# Designing a minibinder for a bacterial DUF3127 protein

The target is a bacterial DUF3127 domain-containing protein, and the sequence here may cover just one domain of it. Its binding site spans several strands and adjoining loops, mixing aromatic and charged side chains.

Target sequence: MEVSGKVKKVFETQTFDSGFRKRELIVTTEEQYPQHISIEFLQDKVDLLNDIIEGAAVKVSINLRGREWTNPEGVTRYFNSIVGWRLEKMDGQSASAPADMPSVPPVDMSSDSKGEDFDDLPF

Starting binder, a helical chain of 76 residues: SNYNAAAGAGGLMSERDLLALAEYTLNSIRRGDVEMAEDYLMMFIKEAIRAGRANRRMQRISRRLMRLIEELKARQ

All structures and binding effects below are calculated rather than measured, and only experiments could confirm them.

Initially, the binder's second helix lies against target W69. Its third crosses target F16, F20, R65, R67 and F79, and its fourth reaches target D17 and S18. Each step makes substitutions in the reference, the best binder so far, and is judged against it.

## Step 1: Positions 24 and 60

Binder Y24 rests against target W69, while binder R60 has no lasting target contact. What follows from Y to M at position 24 and R to D at position 60?

Prediction: Predicted affinity falls, and the reference stays. The binder shifts, M24 only grazes target W69, and binder D17 loses its hydrogen bond to target N71. Methionine probably replaces the broad aromatic contact poorly, though either substitution could contribute.

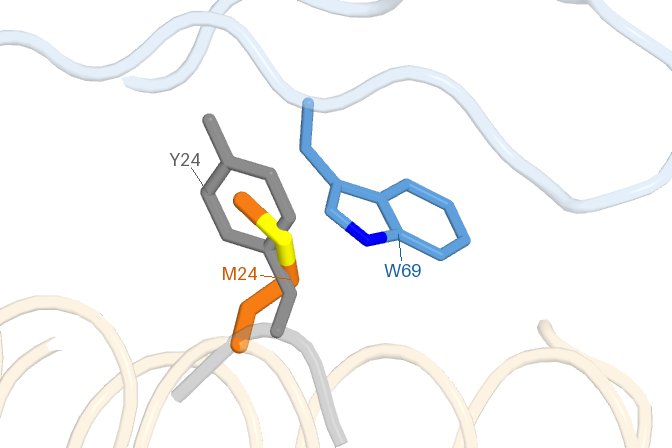
Y to M at position 24 beside target W69, with the old side chain gray, the new one orange and the target blue. These views use one predicted model apiece and draw its polar contacts as dashes; a bond that most other predictions lack is treated as absent in the text.

## Step 2: Positions 21 and 39

Binder L21 touches target W69, and binder D39 forms salt bridges with target R65 and R67. How does L to I at position 21 fare with D to Y at position 39?

Prediction: The pair is predicted to impair binding severely and is dropped. No reliable bound arrangement emerges, so new contacts are unknown. Removing the negative partner of two arginines is a plausible cause.

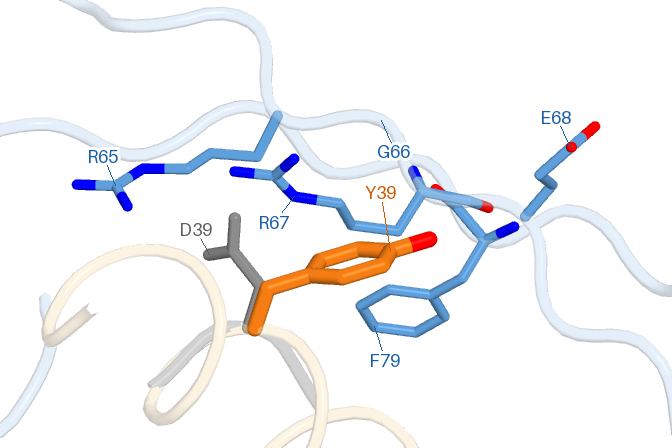
An overlay of D to Y at position 39, near target R65, R67 and F79.

## Step 3: Positions 13 and 45

Binder M13, in a loop, contacts target W69 and R77, while third-helix I45 meets target F16 and F20. What do M to W at position 13 and I to L at position 45 do?

Prediction: Predicted affinity is essentially unchanged, so the reference remains. Both new residues keep the old partners, suggesting that these sites tolerate other hydrophobic shapes. Binder E35 also gains a salt bridge to target R65, without an overall benefit.

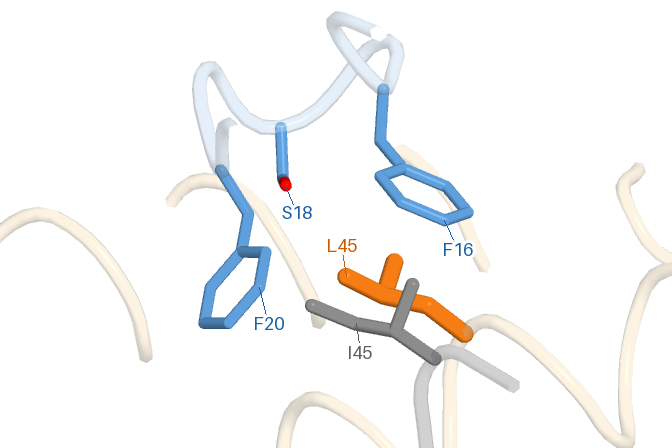
I to L at position 45, with target F16, S18 and F20.

## Step 4: Position 43

Binder M43, on the third helix, lies against target F79. What is the effect of M to I at position 43?

Prediction: Predicted affinity rises, making this the new reference. I43 touches both target R67 and F79, and in the adjusted pose binder E47 forms a salt bridge with target R77. The compact, branched side chain seems to fit better between the aromatic ring and the arginine.

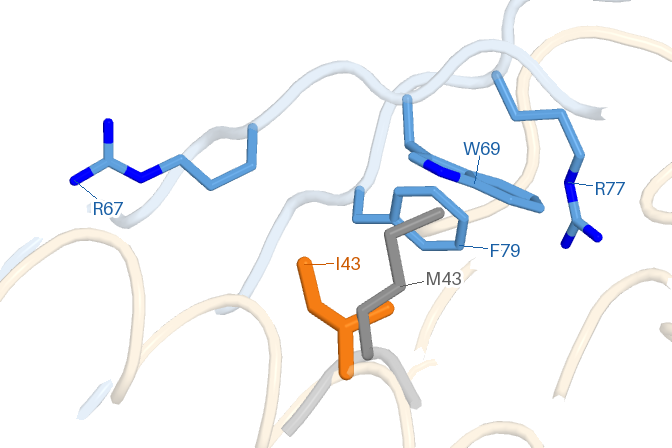
M to I at position 43, among target R67, W69, R77 and F79.

## Step 5: Positions 21 and 50

Binder L21 contacts target W69, and binder R50 sits near the similarly charged target R77. What comes of L to I at position 21 with R to Y at position 50?

Prediction: These substitutions are predicted to diminish binding and are not kept. I21 still meets target W69, while Y50 has no stable target contact. Removing a likely repulsion should help, so the contacts do not explain the result.

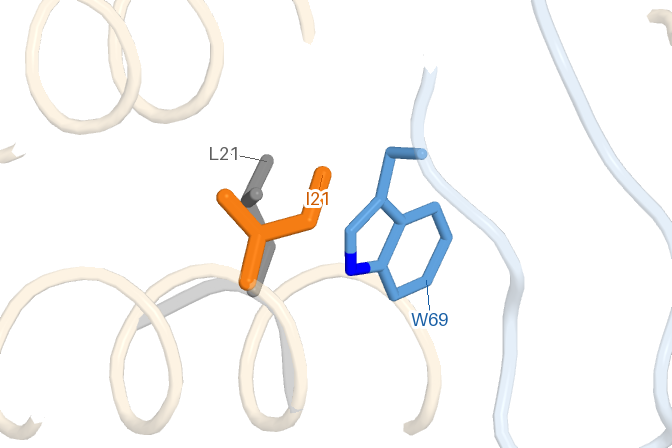
An overlay of L to I at position 21, beside target W69.

## Step 6: Positions 5 and 47

Binder A5, on the first helix, has no persistent target contact. Binder E47 pairs with target R77 and touches target F79. How do A to L at position 5 and E to R at position 47 affect binding?

Prediction: Predicted affinity falls sharply, leaving the reference in place. The binder cannot be positioned with confidence. The charge reversal probably turns attraction to target R77 into repulsion, although it is not tested alone.

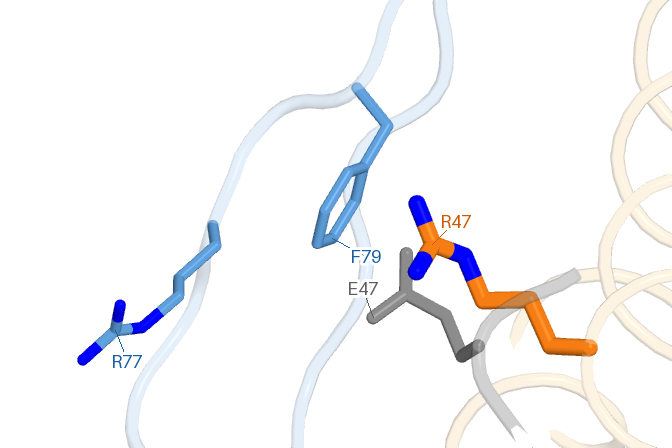
E to R at position 47, with target R77 and F79.

## Step 7: Positions 39 and 46

Binder D39 forms salt bridges with target R65 and R67, as binder K46 does with target E40. What happens with D to Y at position 39 and K to N at position 46?

Prediction: The combination is predicted to impair binding greatly and is discarded. Y39 hydrogen-bonds to the backbone of target R65 and F79, N46 hydrogen-bonds to target K22, and the binder's N-terminal end gains contacts. These additions apparently cannot replace the lost salt bridges.

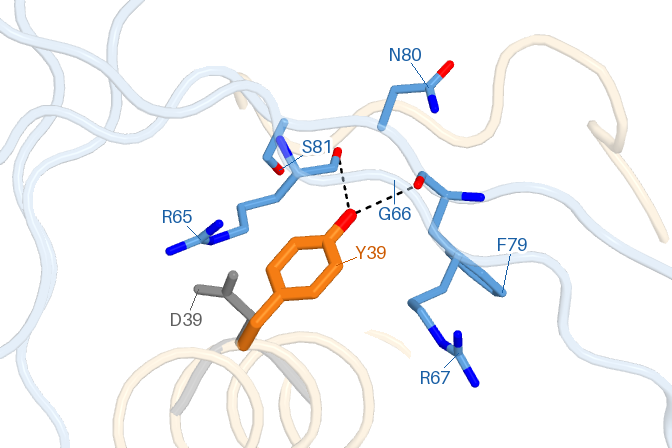
An overlay of D to Y at position 39, near target R65, R67, F79 and S81.

## Step 8: Positions 3 and 40

Binder Y3 has no regular target partner. Binder Y40 leans on target R67 and hydrogen-bonds to the backbone of target E68. What results from Y to R at position 3 and Y to M at position 40?

Prediction: Together they are predicted to boost binding, and both enter the reference. R3 stays unengaged, while M40 gives up the hydrogen bond but touches both target R67 and W69. Flexible methionine may fit better between them, though a contribution from binder R3 cannot be excluded.

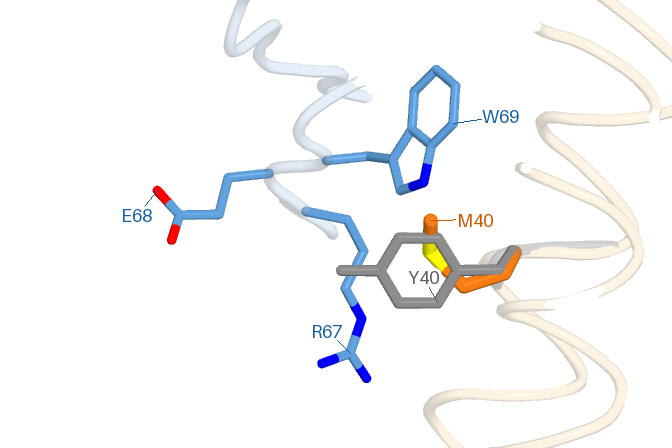
An overlay of Y to M at position 40, with target R67, E68 and W69.

## Step 9: Positions 43 and 73

Binder I43 contacts target R67 and F79, while fourth-helix K73 has no lasting target contact. How does I to T at position 43 fare with K to R at position 73?

Prediction: Predicted affinity falls, and neither substitution is retained. T43 keeps target F79 but loses target R67, and binder R73 finds no partner. Threonine is branched like isoleucine, but probably too small and polar here.

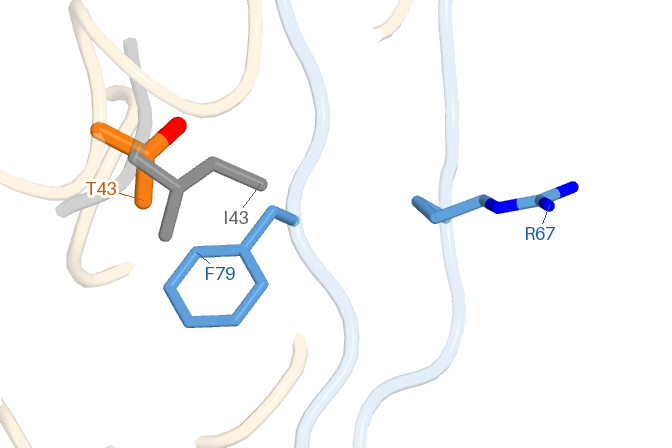
I to T at position 43, beside target R67 and F79.

## Step 10: Positions 22 and 43

Binder A22, on the second helix, has no stable target contact, whereas binder I43 meets target R67 and F79. What do A to S at position 22 and I to M at position 43 do?

Prediction: They are predicted to diminish binding strongly, so the reference holds. M43 touches target F79 but not R67, consistent with step 4. Serine may add to the loss by destabilizing its helix.

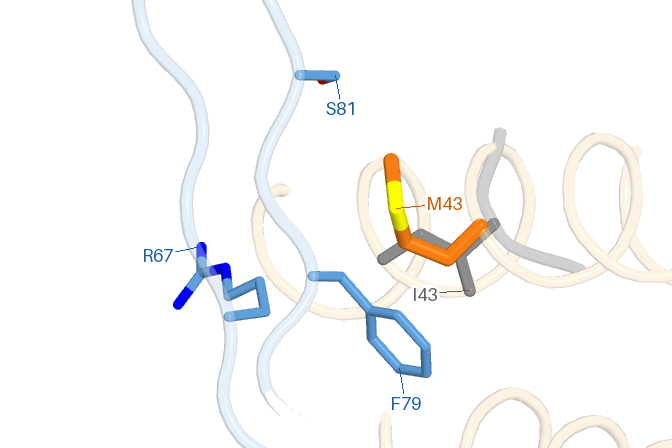
I to M at position 43, with target R67, F79 and S81.

## Step 11: Positions 47 and 68

Binder E47 pairs with target R77 and touches target F79, while binder L68 has no persistent target contact. What follows from E to L at position 47 and L to A at position 68?

Prediction: Predicted affinity falls steeply, and the variant is set aside. L47 retains target F79 but cannot form the salt bridge, and binder G11 loses its backbone hydrogen bond to target R77. As in step 6, the acid appears important, although A68, still without a target partner, might weaken the binder's own fold.

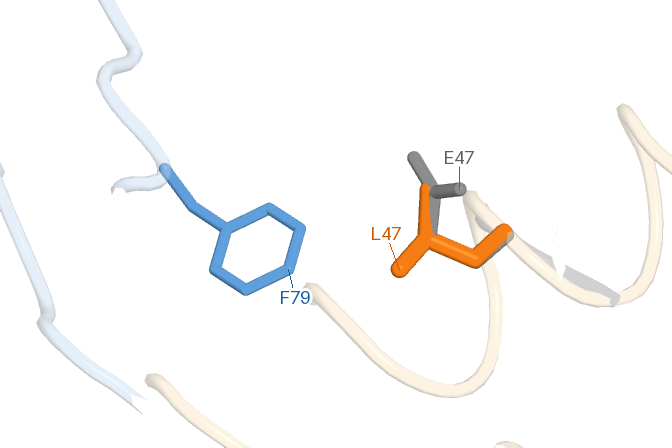
An overlay of E to L at position 47, beside target F79.

## Step 12: Position 35

Binder E35, on the third helix, only brushes target R67. What is the effect of E to Y at position 35?

Prediction: This substitution is predicted to impair binding and is not adopted. Y35 makes fuller contact with target R67, and binder R16 gains a salt bridge to target E73. Those gains do not explain the decline, which may reflect lost negative charge near the target's arginines.

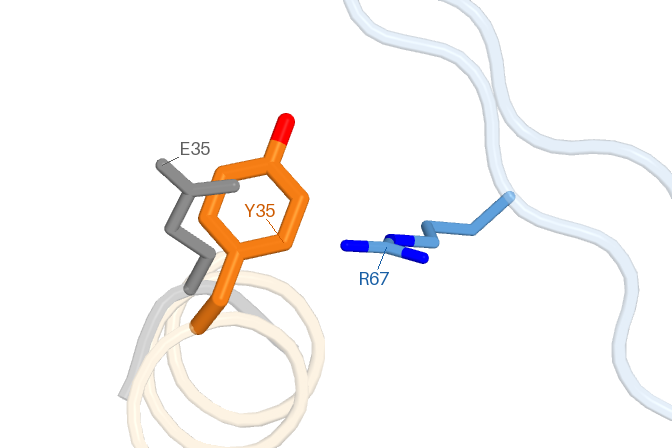
E to Y at position 35, next to target R67.

## Step 13: Positions 24 and 43

Binder Y24 lies against target W69, and binder I43 against target R67 and F79. What happens with Y to M at position 24 and I to M at position 43?

Prediction: Predicted affinity falls far below that of the reference, which stays. There is no dependable pose from which to read contacts. Steps 1 and 10 suggest that packing may suffer at both sites.

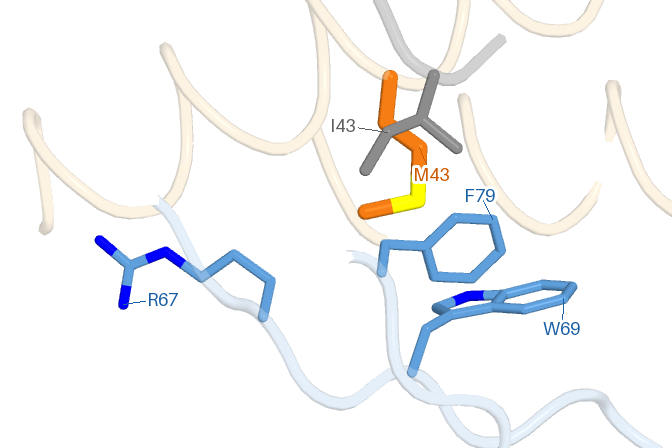
I to M at position 43, near target R67, W69 and F79.

## Step 14: Positions 21 and 35

Binder L21 rests on target W69, and binder E35 lightly contacts target R67. How do L to E at position 21 and E to K at position 35 fare?

Prediction: The pair is predicted to diminish binding drastically and is dropped. No trustworthy bound structure results. Plausibly, glutamate spoils a hydrophobic contact while lysine repels the target's arginines, but the effects cannot be separated.

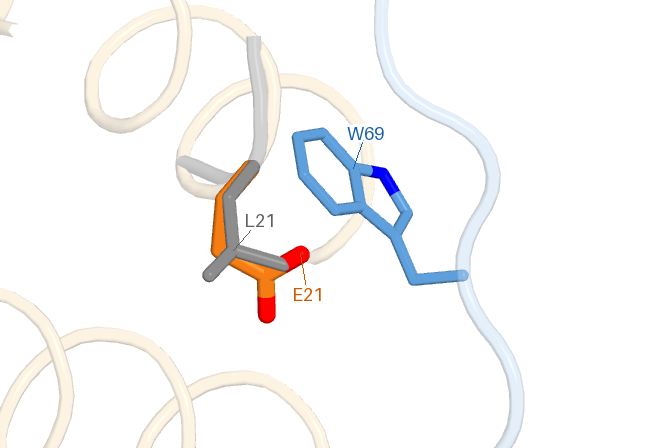
An overlay of L to E at position 21, beside target W69.

## Step 15: Positions 42 and 49

On the binder's third helix, M42 touches target F20 and L42, and I49 touches target F16. What comes of M to I at position 42 with I to E at position 49?

Prediction: The substitutions are predicted to improve binding, and both join the reference. I42 keeps target F20 but loses target L42, while E49 still meets target F16. The contacts offer no clear explanation, and neither substitution can be credited alone.

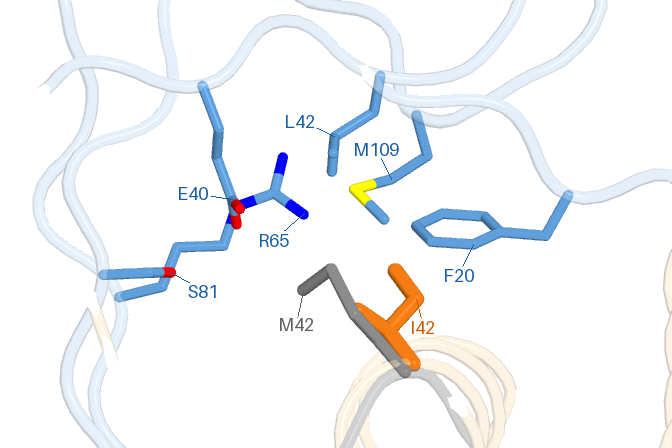
M to I at position 42, with target residues including F20, E40 and L42.

## Step 16: Position 9

Binder A9, in a loop, just grazes target R77. What does A to E at position 9 do?

Prediction: Predicted affinity holds about level, and the reference is retained. E9 forms no lasting target contact. An acid near an arginine probably adds little unless it is held in position to pair.

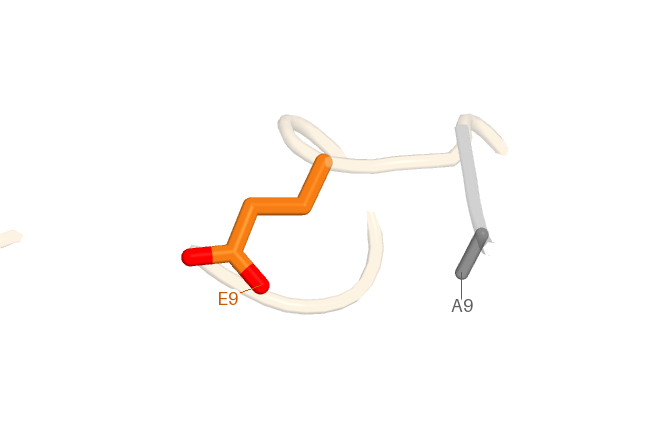
An overlay of A to E at position 9, with no target residue near enough to draw.

## Step 17: Positions 39 and 40

Binder D39 pairs with target R65 and R67, while binder M40 contacts target R67 and W69. What results from D to N at position 39 and M to L at position 40?

Prediction: Predicted affinity falls, so the reference stands. N39 hydrogen-bonds to target R67 but forms no salt bridges, and L40 keeps target R67 while losing W69. Both the missing charge and leucine's shorter reach may matter.

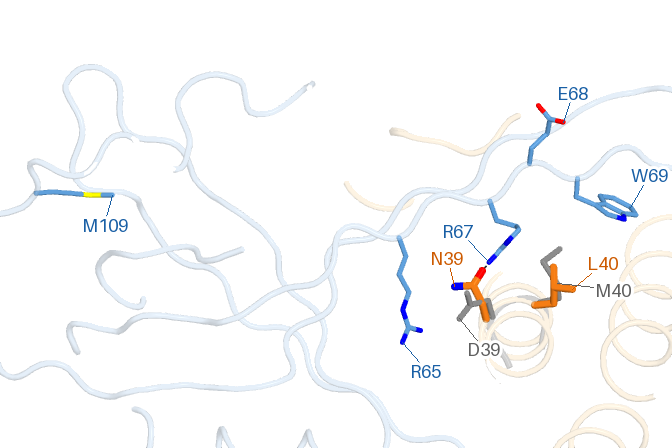
D to N at position 39 and M to L at position 40, near target R65, R67 and W69.

## What the predictions favor

The best design comes from step 15 and is predicted to bind far better than the start. It carries Y to R at position 3, Y to M at position 40, M to I at positions 42 and 43, and I to E at position 49.

Final sequence: SNRNAAAGAGGLMSERDLLALAEYTLNSIRRGDVEMAEDMLIIFIKEAERAGRANRRMQRISRRLMRLIEELKARQ

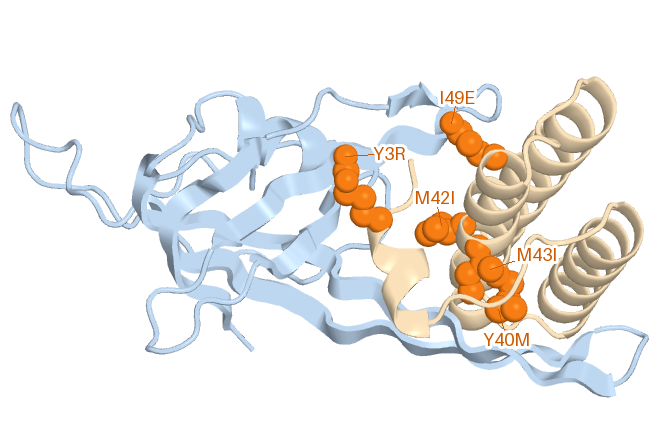
The whole final complex, with the target pale blue, the binder pale orange and side chains that differ from the start as orange spheres.

The predictions favor a third helix that matches the target's charges: an acid at binder position 39 for target R65 and R67, another at 47 for target R77, and probably lysine at 46 for target E40. These preferences are inferred from paired substitutions.

They also favor well-fitted hydrophobic side chains. The clearest case is isoleucine at binder position 43, against target R67 and F79. Binder L21, Y24 and M40 gather around target W69, while binder I42 and I45 cover target F20. Binder positions 13 and 45 appear to accept other hydrophobic shapes.

The predictions argue against neutralizing or reversing the binder's acids at 35, 39 and 47, placing methionine or threonine at 43, and thinning or charging the surface that faces target W69. Extra contacts alone are no assurance of higher predicted affinity, particularly when they cost a complementary charge.